Client: The target is a bacterial DUF4440 domain-containing protein.

Target sequence: MKNTLIAIVLLLLNATFTMAQNKDYIKEITQLSKDKWEWMADKNIEKLKTLFHGNAKFVHMSGTWDTERELEIIETGSIWYKKATIYDTAVEVSENTAVVWNRITLESVVRGNDAKVEFTVTEVYQKMEENWKMLAMTFSSVRDTHEIEK

Starting minibinder sequence: QRSGGKLTARELLEEAREELKEEADGDPQAREIYEEISEVLEETEGDDPDNPRYQALIFYYLEYLEQVNR

In silico complex, binder last:
Amino acid sequence: MKNTLIAIVLLLLNATFTMAQNKDYIKEITQLSKDKWEWMADKNIEKLKTLFHGNAKFVHMSGTWDTERELEIIETGSIWYKKATIYDTAVEVSENTAVVWNRITLESVVRGNDAKVEFTVTEVYQKMEENWKMLAMTFSSVRDTHEIEK
Amino acid sequence: QRSGGKLTARELLEEAREELKEEADGDPQAREIYEEISEVLEETEGDDPDNPRYQALIFYYLEYLEQVNR
Repeated sequence: MKNTLIAIVLLLLNATFTMAQNKDYIKEITQLSKDKWEWMADKNIEKLKTLFHGNAKFVHMSGTWDTERELEIIETGSIWYKKATIYDTAVEVSENTAVVWNRITLESVVRGNDAKVEFTVTEVYQKMEENWKMLAMTFSSVRDTHEIEK
Repeated sequence: QRSGGKLTARELLEEAREELKEEADGDPQAREIYEEISEVLEETEGDDPDNPRYQALIFYYLEYLEQVNR
């Protein structure tokens, strides 16, 4: 009887703590994803180097690159992610893993040519000690009527 | 194309198609992009030369150029 009540209270306390942490992580990662787009637009390599995991993969329509290649592309402006307009965001958190989906219009300059493309972009983050690292970023070309189901 | 002006999105894809034609026999990805551009240009004959469908293909082609120039 007494051990059963203690176990129930511990389960309830654990569930409350998990829900509070998830809400905090959702706020953190939502803001971090927005900041990431600004850092990409500003070619802020110092911030992006801190955010991107060294072994991350960046999935583009033409190929999949690692962190070193993506940072070089941003730094040189071979792809300049000039402005991401975010219409909708979905976030899911499981323990220390967070996934962000952004429905965006991306205004970019690619090898000197203007482009304006509709994407849903998937970003995968893992909290490592005190910092989130982005493990993956995937651009999925979509139509402008595309919605994220929630 | 127009002197002193920017290419339309369709004109840029037409140029991309011509450049990819020479690469298509030696590069499966170039062939894939060439075929997709050709299909879309055929499906959209007479459409607005800045048809939104062209933008994603332009982005794909330009990323392909970035990939192969590494």

Consultant: Every structure and effect on binding discussed here comes from computation, not experiment.

Client: Do the binder substitutions Glu23Val and Gln29Val weaken or strengthen its grip?

Consultant: Neither; the predicted grip is essentially unchanged. The starting binder has no reliable placement on the target, and neither Val23 in its first helix nor Val29 in its second finds a lasting contact. The starting sequence remains the template, the best design so far, on which the next is built.

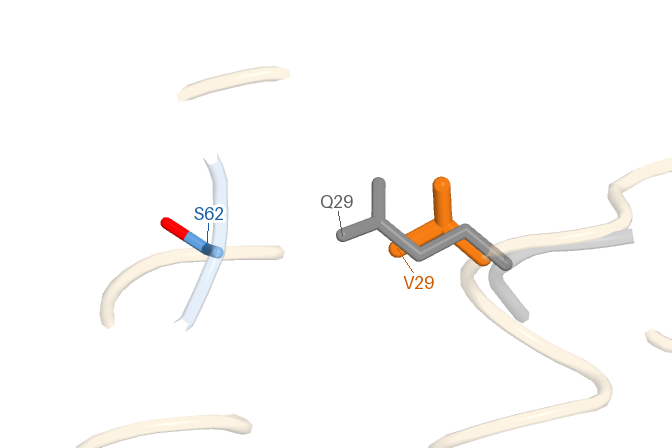
Gln29Val near target Ser62, with the old side chain gray, the new one orange and the target blue. Only one of the repeated predictions is pictured each time, with dashes for its possible hydrogen bonds; the discussion ignores those that don't recur across predictions.

Client: True or false: Glu63Val with Glu66Asp would boost affinity.

Consultant: False; predicted affinity stays level. These substitutions remove one acid from the binder's third helix and shorten another, but the binder still has no clear docking position. Neither is kept.

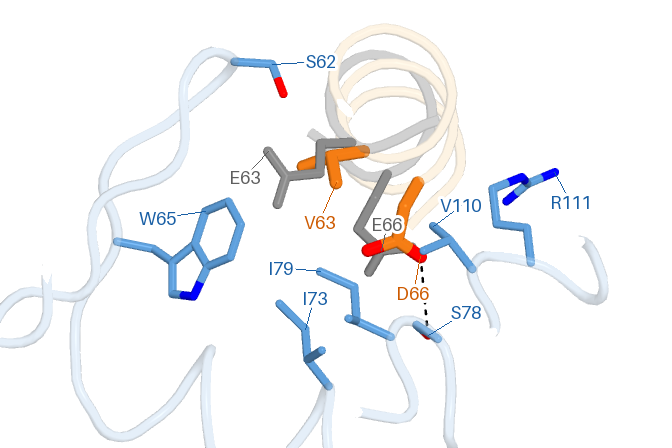
Glu63Val and Glu66Asp with target residues including Ser62, Trp65, Ser78 and Arg111.

Client: Does Leu62Tyr make the binder stickier?

Consultant: Yes, far stickier in the prediction, and this design becomes the template. The binder now settles with its third helix against the target. From that helix, Tyr62 rests against target Val110 and Asn113 and hydrogen bonds to Asn113. Tyrosine offers a broad ring and a polar hydroxyl, both missing from leucine, which plausibly suits this partly greasy, partly polar patch.

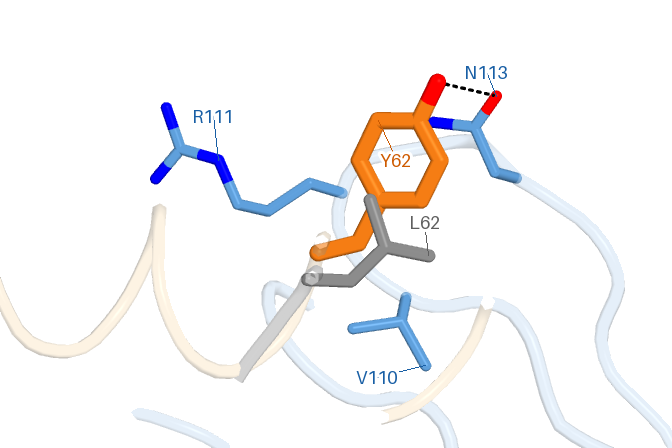
Leu62Tyr beside target Val110, Arg111 and Asn113.

Client: Would a design with Gln29His and Glu63Tyr be a stronger or weaker candidate?

Consultant: Much weaker, by prediction, with no dependable placement. In the template, binder Gln29 hydrogen bonds to the backbone of target Ser62. Binder Glu63 bonds to target His60 and Ser62 and the backbone of Met61 and Ser62, and lies against Trp65. Both substitutions alter partners of the same target loop, so neither can be blamed alone.

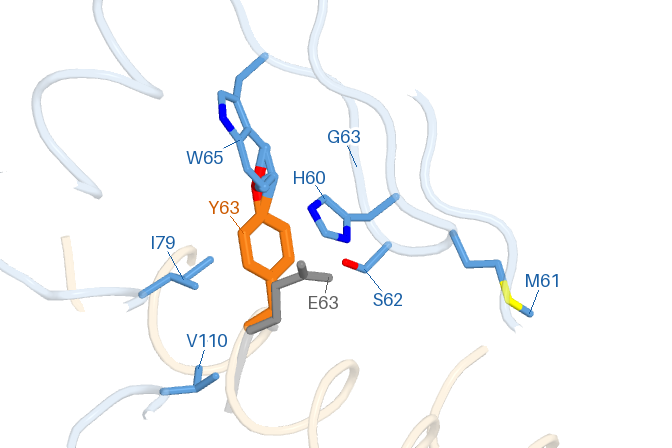
Glu63Tyr with target residues including His60, Met61, Ser62 and Trp65.

Client: Does Glu63Leu alone weaken or strengthen the grip?

Consultant: It greatly weakens the predicted grip, and the binding position becomes uncertain. Leucine's hydrocarbon side chain cannot reproduce glutamate's hydrogen bonds to the target's His60 to Ser62 loop, which suggests that this loop needs a polar partner.

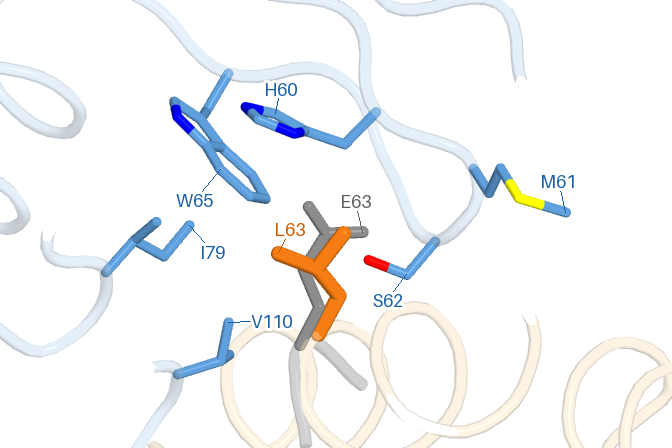
Glu63Leu with nearby target residues, including His60, Ser62 and Trp65.

Client: True or false: Tyr62Ile would boost affinity.

Consultant: False; computed affinity falls sharply, and the binder no longer docks convincingly. Isoleucine has neither a ring to lay against target Val110 nor a side-chain group to bond with Asn113. Like the original leucine, it suggests that hydrophobicity alone is insufficient here.

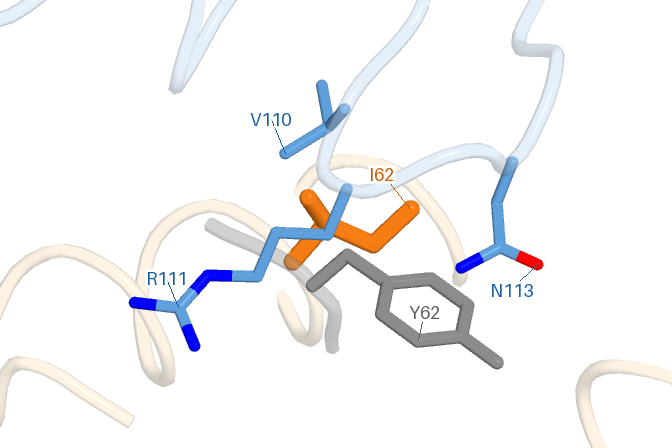
Tyr62Ile beside target Val110, Arg111 and Asn113.

Client: Does Tyr64Leu make the binder stickier?

Consultant: No, it is predicted to be far less sticky, with no settled placement. Binder Tyr64 only grazes target Ser62, so its interface contacts do not explain the loss. The ring might instead support the binder's own fold.

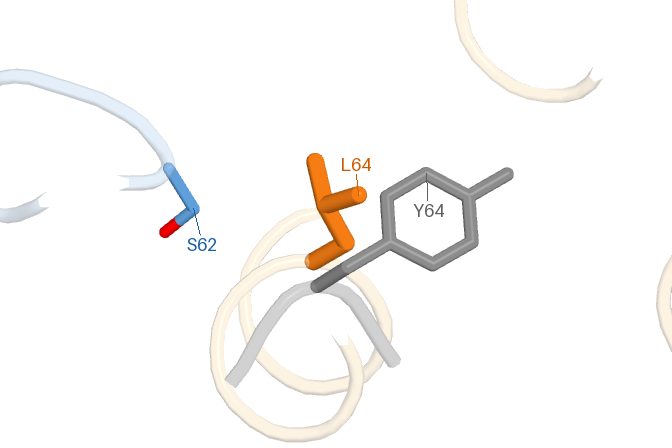
Tyr64Leu near target Ser62.

Client: Would Tyr60Met give a stronger or weaker candidate?

Consultant: Weaker, the prediction suggests. Binder Tyr60, on the third helix, lies against target Met61 and Ser62, while methionine keeps only Met61. Binder Tyr64 gains a backbone hydrogen bond to target Ser62, but binder Glu63 loses packing against target Ser62 and Trp65, and binder Glu66 loses its bond to target Ser78. A rigid ring may seat the helix better than a flexible chain.

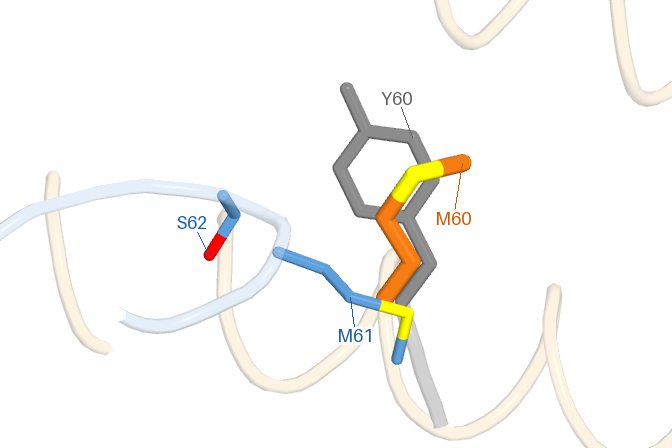
Tyr60Met beside target Met61 and Ser62.

Client: Does Leu65Phe loosen or tighten the grip?

Consultant: It loosens the modelled grip. Either side chain, late in the third helix, touches target Arg111. Elsewhere, binder Phe59, Glu63 and Glu66 lose contact with target Ser108, Trp65 and Ile73, respectively. The bulkier ring may nudge the helix out of position.

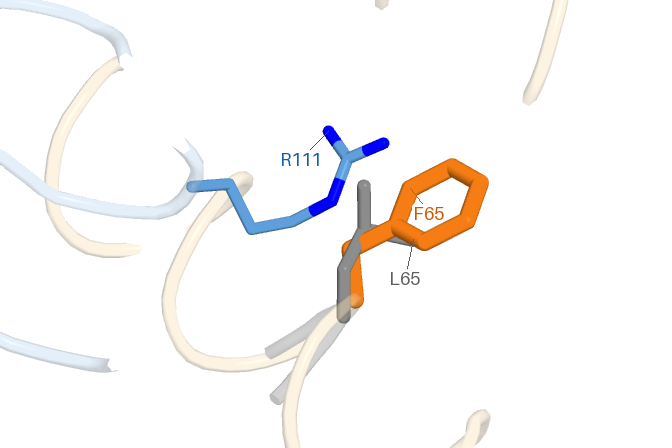
Leu65Phe beside target Arg111.

Client: True or false: Leu65Trp with Gln67Ile would raise affinity.

Consultant: False; predicted affinity goes down. The new tryptophan still meets target Arg111, and binder Ile67 adds target Ile73, Ser78 and Ile79 to glutamine's contacts. However, binder Phe59 parts from target Leu106 and Ser108, binder Tyr62 loses its hydrogen bond, and binder Arg53 approaches the likewise positive target Arg143. Those costs may outweigh the added packing, though the substitutions cannot be judged separately.

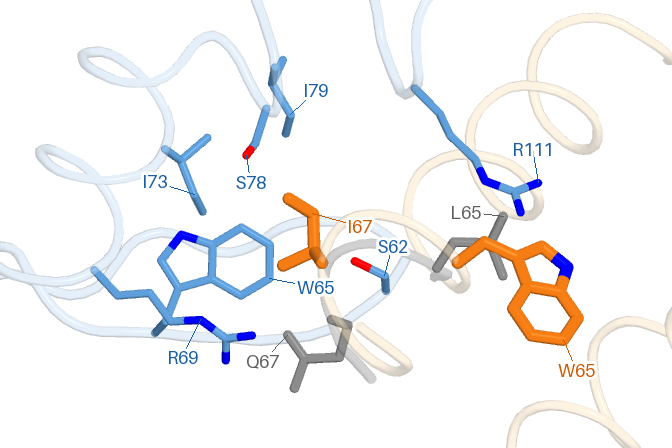
Gln67Ile and Leu65Trp with target residues including Trp65, Ile73, Ile79 and Arg111.

Client: Do Phe59Tyr and Glu63Asp make the binder stickier?

Consultant: No, about equally sticky as modelled, so the template stays. Binder Phe59 sits in a largely hydrophobic patch of target Met61, Leu106, Ser108, Val110, Ala115, Val117 and Phe119. Tyrosine keeps these apart from Leu106 and Ser108. Binder Asp63 still bonds to target Met61 and Ser62, but not His60. A level result for a pair can hide opposing effects.

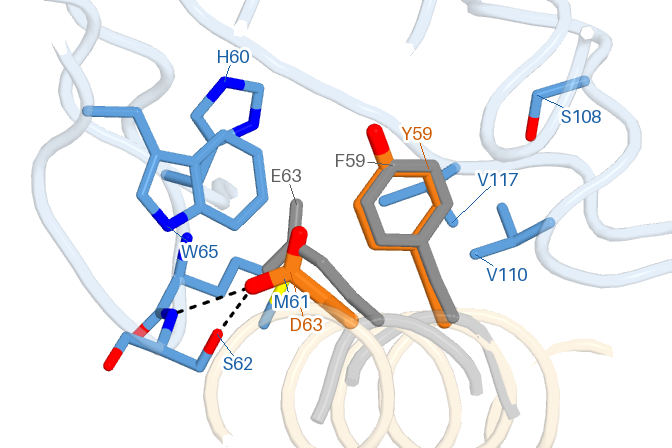
Phe59Tyr and Glu63Asp with target residues including His60, Met61, Ser62 and Val110.

Client: Would Phe59Gln make a stronger or weaker candidate?

Consultant: A far weaker one, by prediction. Glutamine gains a hydrogen bond to target Ser108 but gives up Leu106 and Ala115, while binder Glu63 loses bonds to target His60 and Ser62. A polar amide seems a poor replacement for a ring in such greasy surroundings.

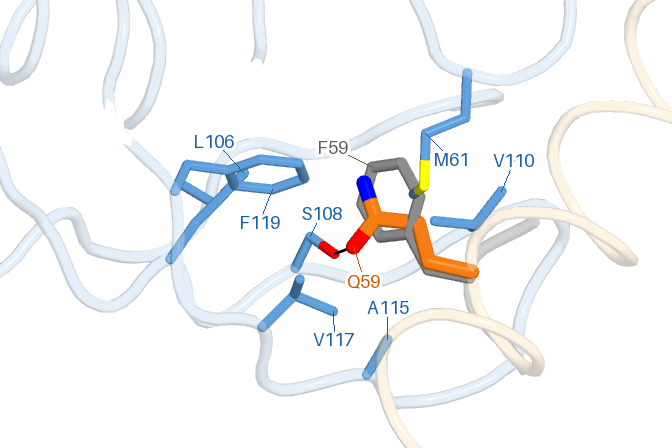
Phe59Gln among target residues including Met61, Ser108, Val117 and Phe119.

Client: Does Glu63Gln weaken or strengthen the grip?

Consultant: It weakens the computed grip greatly. Glutamine keeps glutamate's hydrogen bonding partners and even adds contact with target Ile79, so the local contacts do not explain it. A neutral amide may make those bonds less well. Farther away, binder Glu66 leaves target Ile73, binder Gln67 loses its backbone bond to target Arg69, and binder Arg53 nears target Arg143.

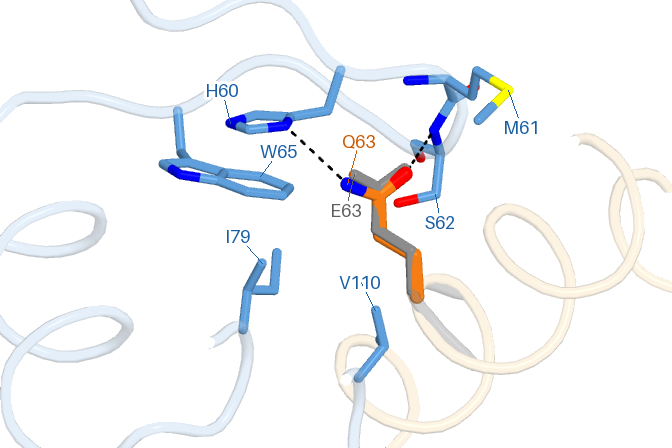
Glu63Gln with target residues including His60, Ser62, Trp65 and Ile79.

Client: True or false: Ala56Leu with Leu65Phe would boost affinity.

Consultant: False; expected affinity stays level, and neither is kept. Binder Ala56, early in the third helix, hardly reaches target Met61, Val117 and Ser141, whereas leucine rests against Met61. Binder Phe65 retains contact with target Arg111. Since Leu65Phe alone is unfavorable, the larger residue at 56 may be compensating.

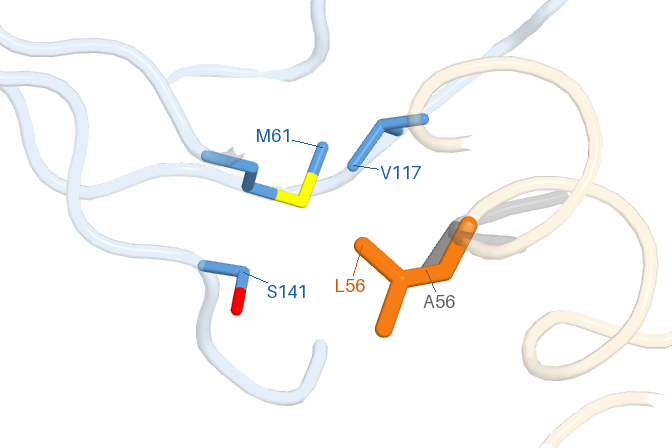
Ala56Leu near target Met61, Val117 and Ser141.

Client: Does Leu12Phe make the binder stickier?

Consultant: No, much less sticky in the prediction, with no trustworthy docking position. Leu12, in the binder's first helix, only brushes target Asn113, too little to account for this. A larger side chain could disturb packing between the binder's helices.

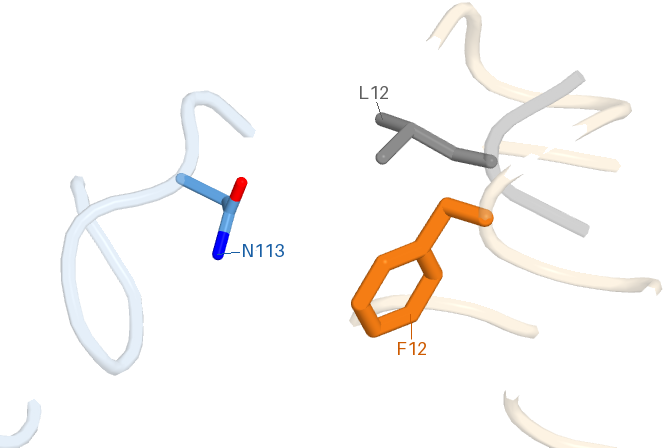
Leu12Phe near target Asn113.

Client: Would Phe59Val with Glu66Gln be a stronger or weaker candidate?

Consultant: Far weaker, as computed, and without a defined placement. Valine is probably too small to cover the patch under binder Phe59. Binder Glu66 touches target Ile73, hydrogen bonds to Ser78 and forms a salt bridge with Arg111, which neutral glutamine cannot form. Either substitution, or both, could be responsible.

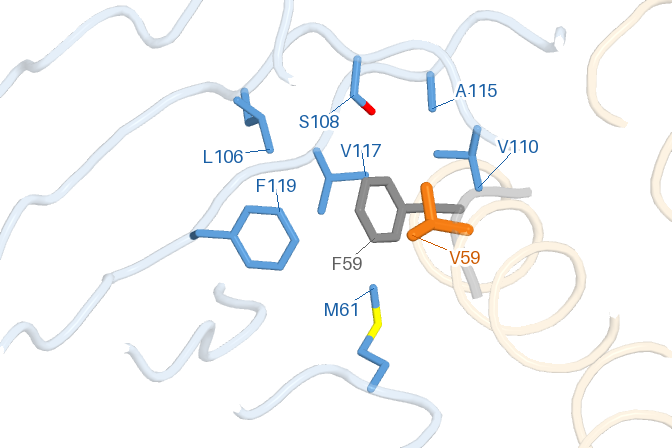
Phe59Val among target residues including Met61, Val110, Val117 and Phe119.

Client: Does Glu63Asp on its own weaken or strengthen the grip?

Consultant: It strengthens the predicted grip, and Asp63 joins Tyr62 in the template. Aspartate keeps the charge and the bonds to target His60, Met61 and Ser62, and its own backbone now bonds to Ser62. The shorter acid may draw the helix closer to that loop, offsetting lost contacts, including its packing against target Trp65. This also suggests that Phe59Tyr cancels the benefit in the earlier pair.

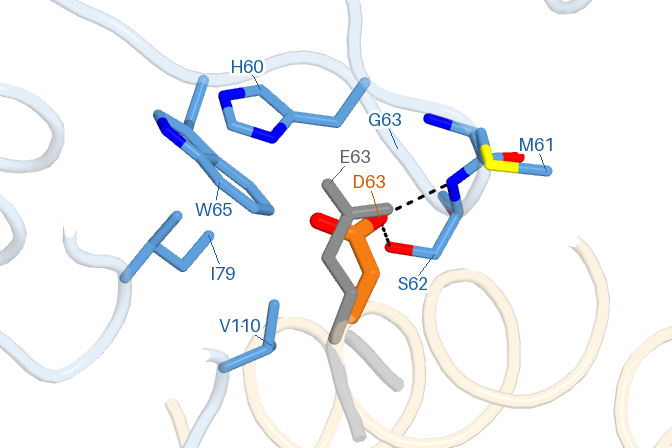
Glu63Asp with target residues including His60, Met61, Ser62 and Trp65.

Client: True or false: Ala56Arg with Asn69Asp would boost affinity.

Consultant: True, predicted affinity goes up, and both enter the template. Arg56 spans a gap that alanine scarcely reaches across, lying along target Met61 and hydrogen bonding to Ser141. In the binder's tail, where Asn69 has no stable partner, Asp69 forms a salt bridge with target Arg111. Both look useful, but their contributions are not separated.

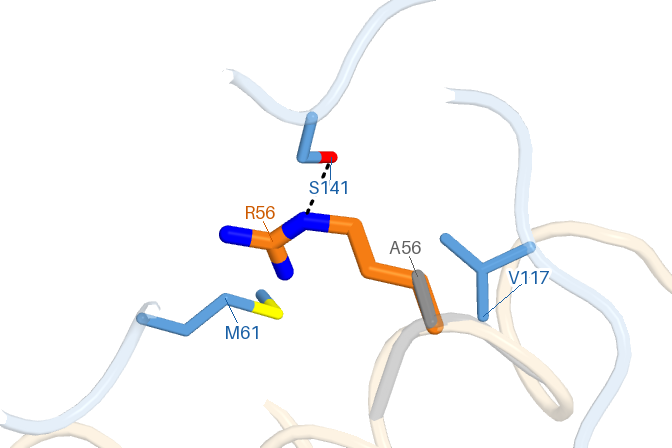
Ala56Arg near target Met61, Val117 and Ser141.

Client: Do Asp63Ser and Gln67Ile make the binder stickier?

Consultant: No, about equally sticky by prediction, so the template stands. Binder Ser63 bonds to target Ser62 but loses His60. Binder Ile67 keeps glutamine's packing against target Ser62 and Trp65, without its bonds to Trp65 and Arg69. Gains elsewhere, including a salt bridge from binder Glu66 to target Arg69, may compensate. In this setting, a charge at binder position 63 appears dispensable.

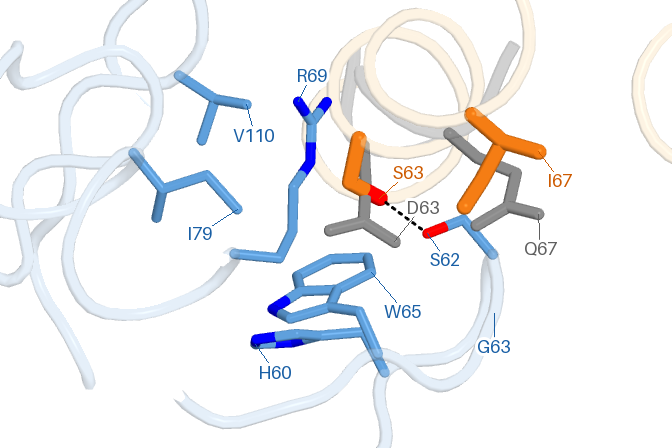
Asp63Ser and Gln67Ile with target residues including His60, Ser62, Trp65 and Arg69.

Client: Which design is best overall?

Consultant: The one carrying Ala56Arg, Leu62Tyr, Glu63Asp and Asn69Asp. It is predicted to bind far better than the start, with a confidently modelled interface.

Its sequence: QRSGGKLTARELLEEAREELKEEADGDPQAREIYEEISEVLEETEGDDPDNPRYQRLIFYYYDYLEQVDR

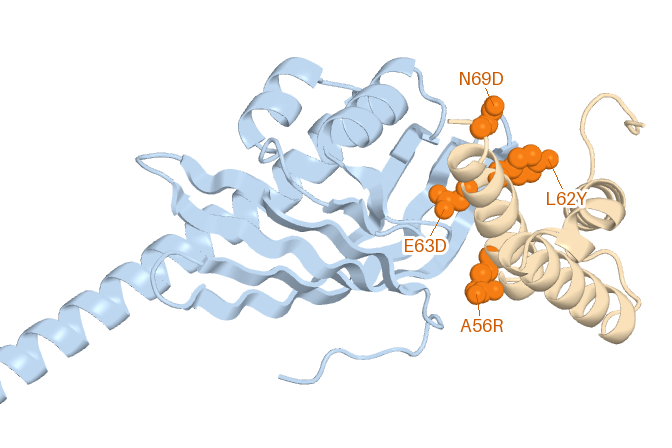
The whole final complex, with the target pale blue, the binder pale orange and side chains that differ from the start as orange spheres.

Client: What does this target want from a binder?

Consultant: The predictions favor an interface carried by the binder's third helix, with aromatic rings beside a polar anchor. Binder Phe59 covers the hydrophobic patch around target Met61, Val110, Val117 and Phe119. Binder Tyr60 lies against target Met61 and Ser62, and binder Tyr62 against target Val110, Arg111 and Asn113. Position 63 needs to hydrogen bond to the target loop around Ser62: aspartate does better than glutamate, and serine holds level when paired with Ile67.

Around that core, the predictions favor binder acids at 66 and 69 facing target Arg111, and Arg56 reaching target Ser141, though the support for Arg56 and Asp69 is joint. Binder Gln29 and Gln67 add hydrogen bonds to target Ser62 and Trp65, respectively.

On the binder, they argue against giving up the rings at 59, 60, 62 or 64, placing leucine or glutamine at 63, and enlarging Leu12 or Leu65 to an aromatic residue. Leu12 and Tyr64 are worth preserving even though they hardly meet the target.